The target is a DUF4327 domain-containing protein from Oscillatoriales.

Target sequence: MSQQVIHQMEKLQRQVHSLVKSDLIKPTDSLWKIAFLYGAEWEYWKRELLEFGFSMQDPISELLAVEGWDED

Starting minibinder: SLSEEEKLSIIKKLIKIILDKYMKEFQKEVKELQESAAEAIAAAGGDSEEAKKIEEKTEKEIDKLLKKFQKKFQDSVKDLLKLLN

A model of the two together, with the target as the first chain:
């Protein structure tokens, strides 16, 4: 069994998938909405999202659609 | 009396209502800030340096607004959990 390093953005993506599955947020909501749930961690995640080319106005579905977080 | 599962379901629904309320209010205020910035940029008459300063100021105002609504949301959830204990 090999151990894989999970990209930190995949951690965010998995958490957001769970929030959508629980019906707390919707895929059509803007990324701003997850800021309310993350509190102090939000500054870190906002910076990461912006570095990957997201706008906070983008729908959550764009985050969920990413299939891989390789930067190359 | 309500089961623990029924209490959790009610809490989730109430949290969603609070979240949606504050998100709607936040987005309305963001839109107003962006409209005010667009008016100020238009008034600058194509001065690109002034436009950049206005955009940077607007982004800082949006960040401040986000922190305000994050606190309102967190406080409302905290009060909700106290009420349901």
């Amino acid at each position: 069994m090999s151990q894989q390093v999970i990209h930190q953005m995949e951690k965010l993506q998995r958490q957001v998938h769970s929030l959508v599955k629980s019906d707390l947020i919707k895929p059509t909501d803007s990324l701003w909405k997850i800021a309310f749930l993350y509190g102090a961690e939000w500054e870190y995640w906002k910076r990461e999202l912006l570095e990957f080319g997201f706008s906070m106005q983008d729908p959550i579905s764009e985050l969920l659609a990413v299939e891989g977080w390789d930067e190359d | 009396s309500l089961s623990e599962e029924e209490k959790l379901s009610i809490i989730k629904k109430l949290i969603k209502i609070i979240l949606d309320k504050y998100m709607k209010e936040f987005q309305k205020e963001v839109k107003e800030l962006q409209e005010s910035a667009a008016e100020a940029i238009a008034a600058a008459g194509g001065d690109s340096e002034e436009a950049k300063k206005i955009e940077e100021k607007t982004e800082k105002e949006i960040d401040k607004l986000l922190k305000k609504f994050q606190k309102k949301f967190q406080d409302s959830v905290k009060d909700l959990l106290k009420l349901l204990n």

Every structure and outcome here was computed, and none rests on a binding measurement.

D20W in the binder was expected to lower affinity for the target sharply. Asp20, on the binder's first helix, had formed a salt bridge with the target's Lys33. With tryptophan there, the complex could not be modelled reliably, so the new contacts were unknown. Replacing a charge partner with a bulky neutral ring was a plausible cause. The starting design remained the baseline, the design against which each new variant was compared.

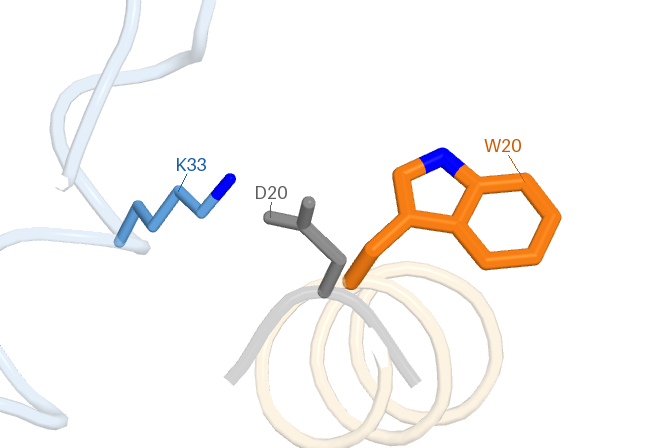
D20W beside the target's Lys33, with the old side chain in gray, the new one in orange and target residues in blue. The close-ups each come from a single predicted structure, whose polar contacts are dashed; the description keeps to bonds found in a majority of the models.

For the binder carrying K12H+F69L, the predicted association was favored over the baseline. On the first helix, Lys12 had only grazed the target's Ser22 and Leu24, whereas His12 hydrogen-bonded to the Ser22 backbone. On the second helix, Leu69 kept the contact that Phe69 had made with the target's Phe36. Elsewhere, the binder's Glu59 gained a salt bridge to the target's Lys46, its Gln27 lost a hydrogen bond to Ser30, and its Asp63 came near the like-charged Glu43. Neither edit could be credited alone, and both entered the baseline.

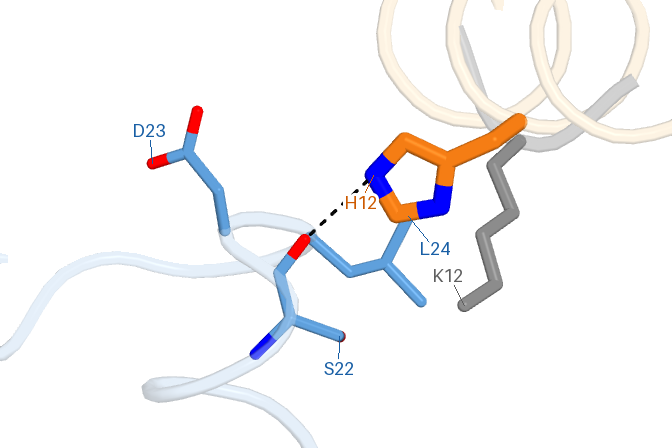
K12H with the target's Ser22, Asp23 and Leu24.

Where L19M was made, the binder's modelled affinity slipped. Leu19, on the first helix, had rested against the target's Leu24, Lys33, Phe36 and Leu37. Methionine kept these and also reached Ile25, but the binder's Phe26 and Leu66 lost touch with Phe36. The longer side chain may have disturbed the fit around that ring, and the edit was dropped.

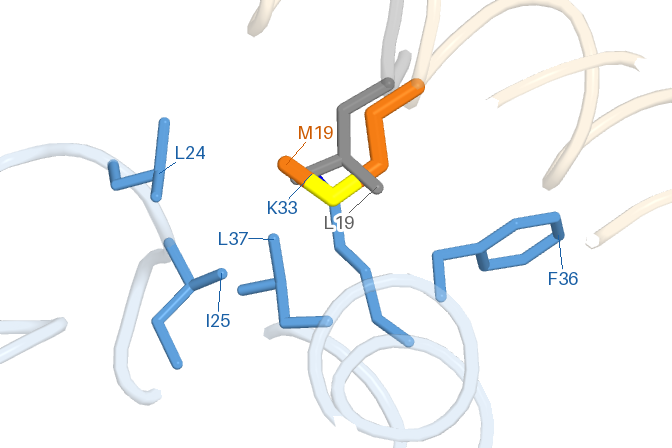
L19M among the target's Leu24, Ile25, Lys33, Phe36 and Leu37.

After F26Y, the binder was predicted to hold the target far more loosely than the baseline did. Phe26, on the first helix, had lain against the target's Trp32 and Phe36, and the tyrosine variant gave no trustworthy bound structure. Tyrosine adds only a hydroxyl, which suggested that this aromatic patch had little room for an extra polar group. Phe26 stayed.

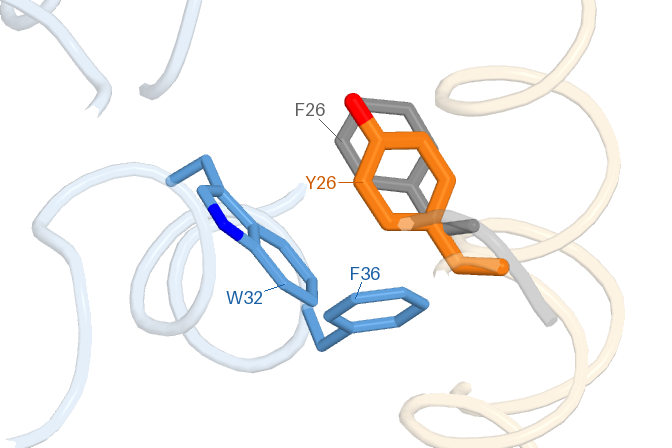
F26Y next to the target's Trp32 and Phe36.

L69I+F73L was expected to weaken binding greatly. On the second helix, Ile69 still touched the target's Phe36, as Leu69 had. Phe73 had reached the target's Leu37, but Leu73 met Phe36 instead, and the binder's Tyr22 lost its own contact with Phe36. The smaller residue at 73 may have left Leu37 uncovered, though isoleucine's branching near the backbone could also have strained the helix at 69. Neither edit was kept.

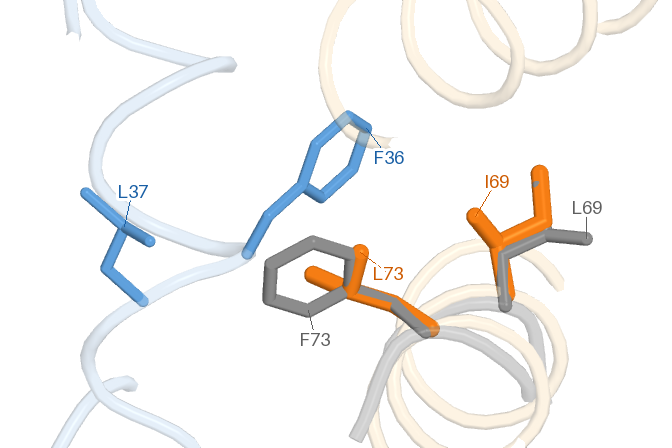
L69I+F73L with the target's Phe36 and Leu37.

With L66A, the computed association was favored over the baseline. Leu66, on the second helix, had touched the target's Ala35, Phe36 and Trp42, while alanine sat against Trp32 and Trp42. The binder's Lys67 now reached Trp42, its Gln74 hydrogen-bonded to the backbone of Phe36, and its Asp63 no longer lay close to Glu43, although its Leu19 lost Leu24 and Phe36. A small side chain probably let the helix settle better against the target's large rings. L66A joined the baseline.

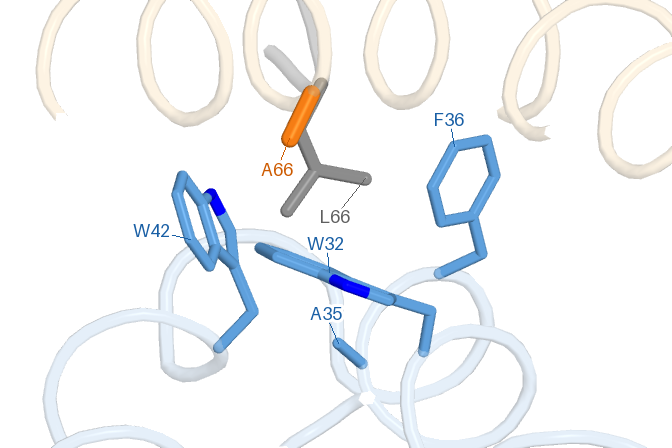
L66A amid the target's Trp32, Ala35, Phe36 and Trp42.

Where F26M was made, predicted affinity fell steeply. Methionine touched the same target residues as Phe26, Trp32 and Phe36. The binder's Leu19 regained Phe36 and its Lys67 lost Trp42, shifts that hardly explained so large a drop. Taken with the tyrosine result, this suggested that the site suited a flat, rigid, wholly nonpolar ring. The baseline was unchanged.

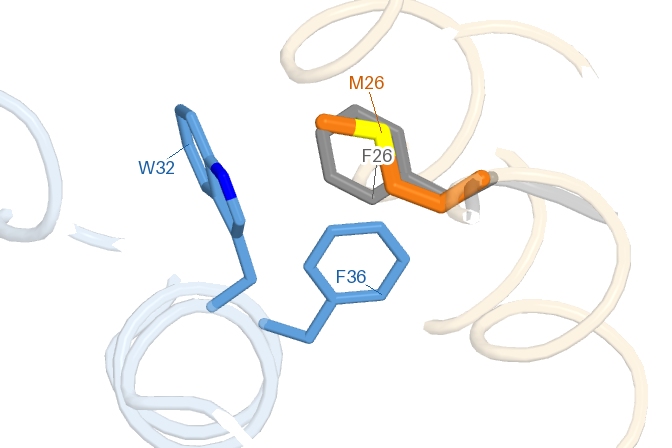
F26M against the target's Trp32 and Phe36.

After Q70I, the modelled binder gripped the target more tightly than the baseline did. Gln70, on the second helix, had touched the target's Phe36 and Gly39 and hydrogen-bonded to the Gly39 backbone. Isoleucine gave up that bond but spread across Ala35, Phe36, Gly39 and Trp42. The binder's Leu19 recovered Phe36, while its Lys67 lost both Trp42 and a salt bridge with Glu43. Covering this largely nonpolar surface apparently outweighed the polar losses, and Q70I was carried forward.

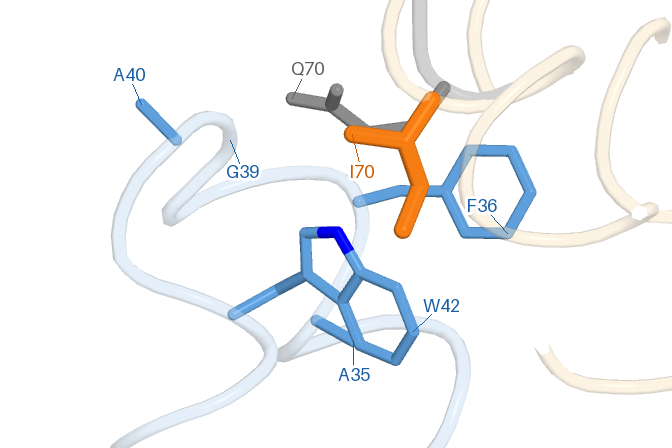
Q70I with the target's Ala35, Phe36, Gly39 and Trp42.

Q34H was expected to leave affinity essentially intact. On the first helix, glutamine and histidine alike only brushed the target's Gln57, so there seemed little to gain or lose at this fringe position. The baseline kept Gln34.

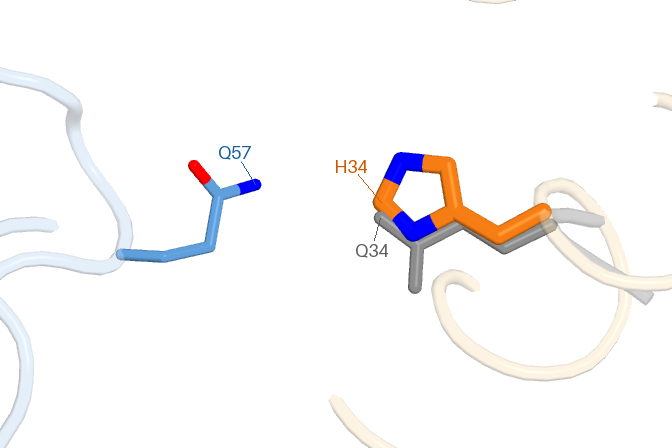
Q34H near the target's Gln57.

When L19M was tried on the updated baseline, the predicted association was again disfavored. Leu19 now touched the target's Lys33, Phe36 and Leu37, and methionine kept Lys33 and Leu37 but missed Phe36. The binder's His12 also lost its hydrogen bond to Ser22. In both backgrounds, methionine cost the binder some contact with Phe36, a possible common cause. Leu19 was retained.

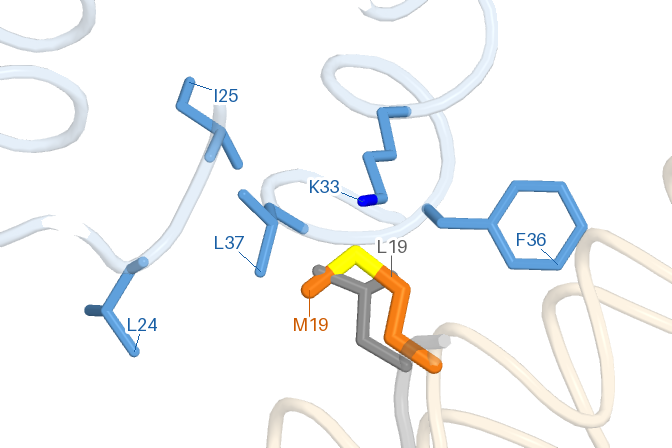
L19M with the target's Lys33, Phe36, Leu37 and neighboring residues.

Where E5S+I18L was made, computed affinity was roughly preserved. Both positions lay on the first helix, and neither made lasting contact with the target before or after, which was consistent with the lack of effect. The pair was not adopted.

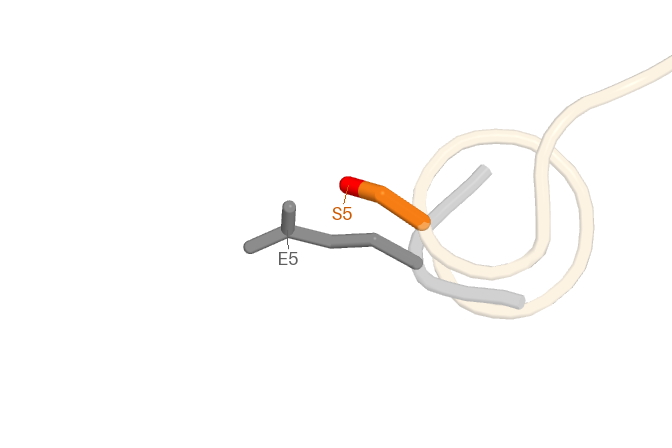
E5S, with no target residue close enough to be drawn.

After Q74G, the binder was predicted to hold on about as tightly as the baseline did. Gln74, on the second helix, had hydrogen-bonded to the backbone of the target's Phe36 and Leu37 and touched Gly39. Glycine kept none of this. Those bonds evidently added little, perhaps because water could satisfy the same groups about as well. Gln74 nevertheless stayed.

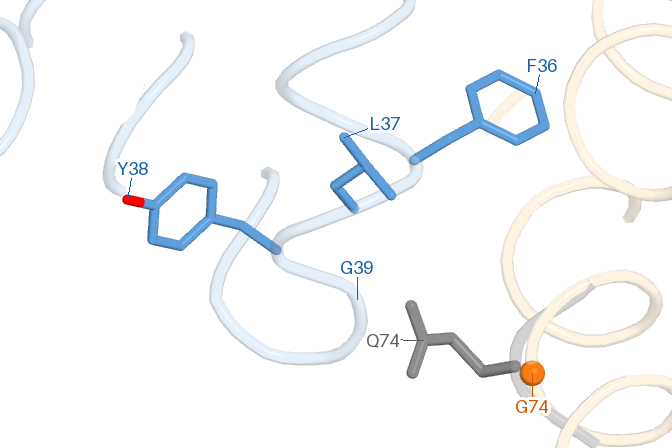
Q74G beside the target's Phe36, Leu37, Tyr38 and Gly39.

L19I was expected to leave affinity about where it was. Isoleucine reproduced leucine's contacts with the target's Lys33, Phe36 and Leu37, and the binder's Gln27 regained its hydrogen bond to Ser30. The site thus seemed to accept either compact, branched side chain more readily than the longer methionine. With no clear gain, the baseline stood.

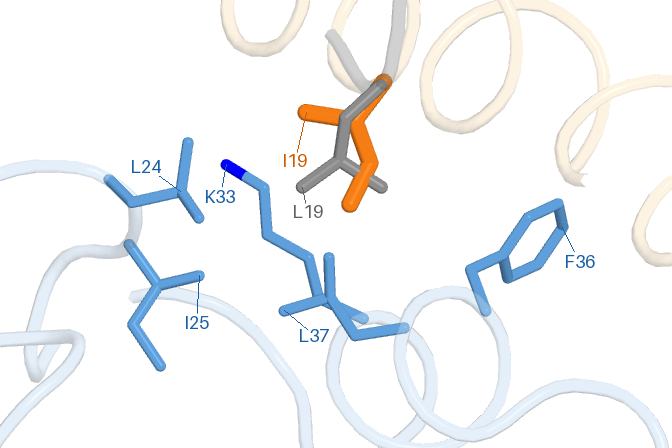
L19I with the target's Lys33, Phe36, Leu37 and neighboring residues.

For the binder carrying F73I, the modelled association was strongly disfavored relative to the baseline. Phe73 had spanned the target's Phe36 and Leu37, but isoleucine reached only Phe36. The binder's Tyr22 lost Phe36, its Ile70 lost Ala35, and its Gln74 lost the bond to the Phe36 backbone. Its Lys16 also came near the target's like-charged Lys26. The losses at Leu37 and Tyr22 echoed L69I+F73L, suggesting that the ring at 73 both covered Leu37 and supported its neighbors. Phe73 was kept.

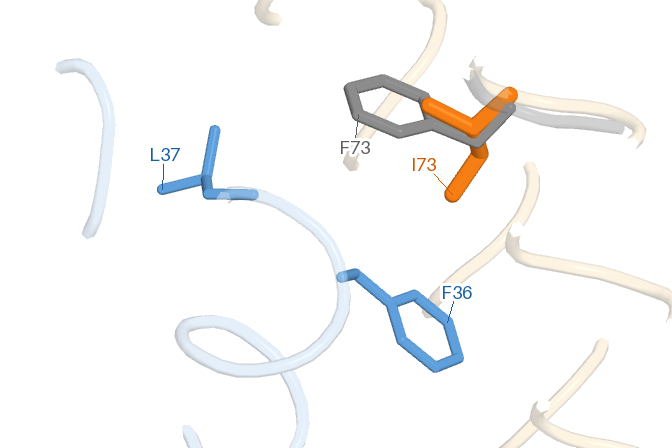
F73I with the target's Phe36 and Leu37.

Where D20P was made, predicted affinity declined. Proline lost Asp20's salt bridge to the target's Lys33 and made no lasting contact of its own. The binder's Ile15 gained Leu37, but its His12 and Lys16 lost their hydrogen bonds to the backbone of Ser22 and Asp23. Proline may have distorted the helix, and since tryptophan had also fared poorly, the negative charge probably mattered too. Asp20 remained.

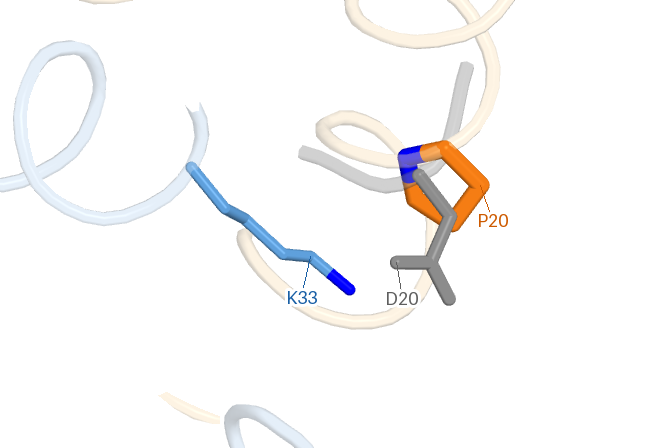
D20P beside the target's Lys33.

After H12K, the binder was expected to hold the target about as firmly as the baseline did. His12 had hydrogen-bonded to the backbone of the target's Ser22 and touched Leu24, while the restored lysine only skimmed both. Histidine therefore seemed dispensable in this background. That hinted that F69L lay behind the earlier gain from K12H+F69L, although F69L was never tried alone. The baseline kept His12.

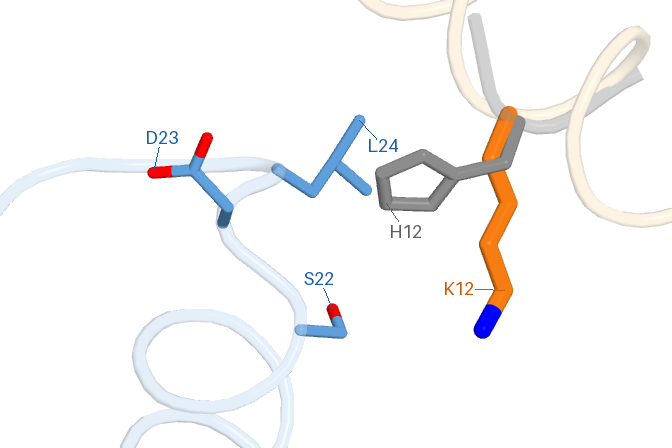
H12K with the target's Ser22, Asp23 and Leu24.

The best design overall carried K12H+L66A+F69L+Q70I. It was predicted to bind far better than the starting design, and its interface was modelled with confidence.

Final sequence: SLSEEEKLSIIHKLIKIILDKYMKEFQKEVKELQESAAEAIAAAGGDSEEAKKIEEKTEKEIDKLAKKLIKKFQDSVKDLLKLLN

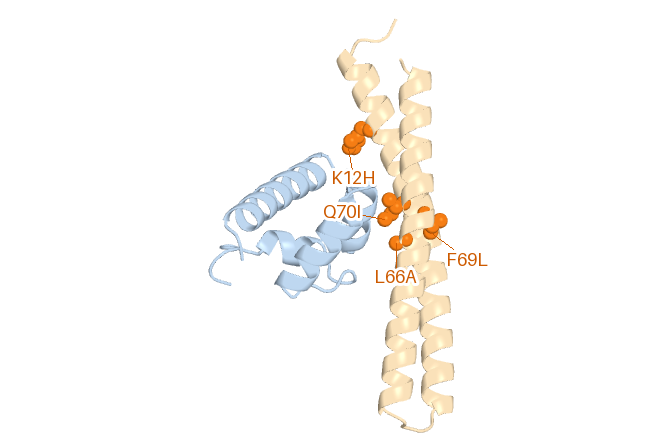
The final complex, with the target in pale blue, the binder in pale orange and the side chains that differ from the start as orange spheres.

The predictions favored a binder that closely covered the target's nonpolar helical surface of Trp32, Ala35, Phe36, Leu37 and Trp42. That meant phenylalanine at binder positions 26 and 73, leucine or isoleucine at 19, a small alanine at 66 and a hydrophobic isoleucine at 70. The binder's Tyr22, Met23, Ile62 and Leu69 completed the patch, though none was varied alone. Among polar contacts, Asp20 opposite the target's Lys33 had the best support, while the salt bridges from the binder's Lys16 to Asp23 and its Asp63 to Lys46 were present but untested. Binder positions 5, 12, 18, 34 and 74 tolerated the substitutions tried. The predictions argued against methionine at 19, tryptophan or proline at 20, tyrosine or methionine at 26, and a smaller aliphatic side chain in place of the ring at 73.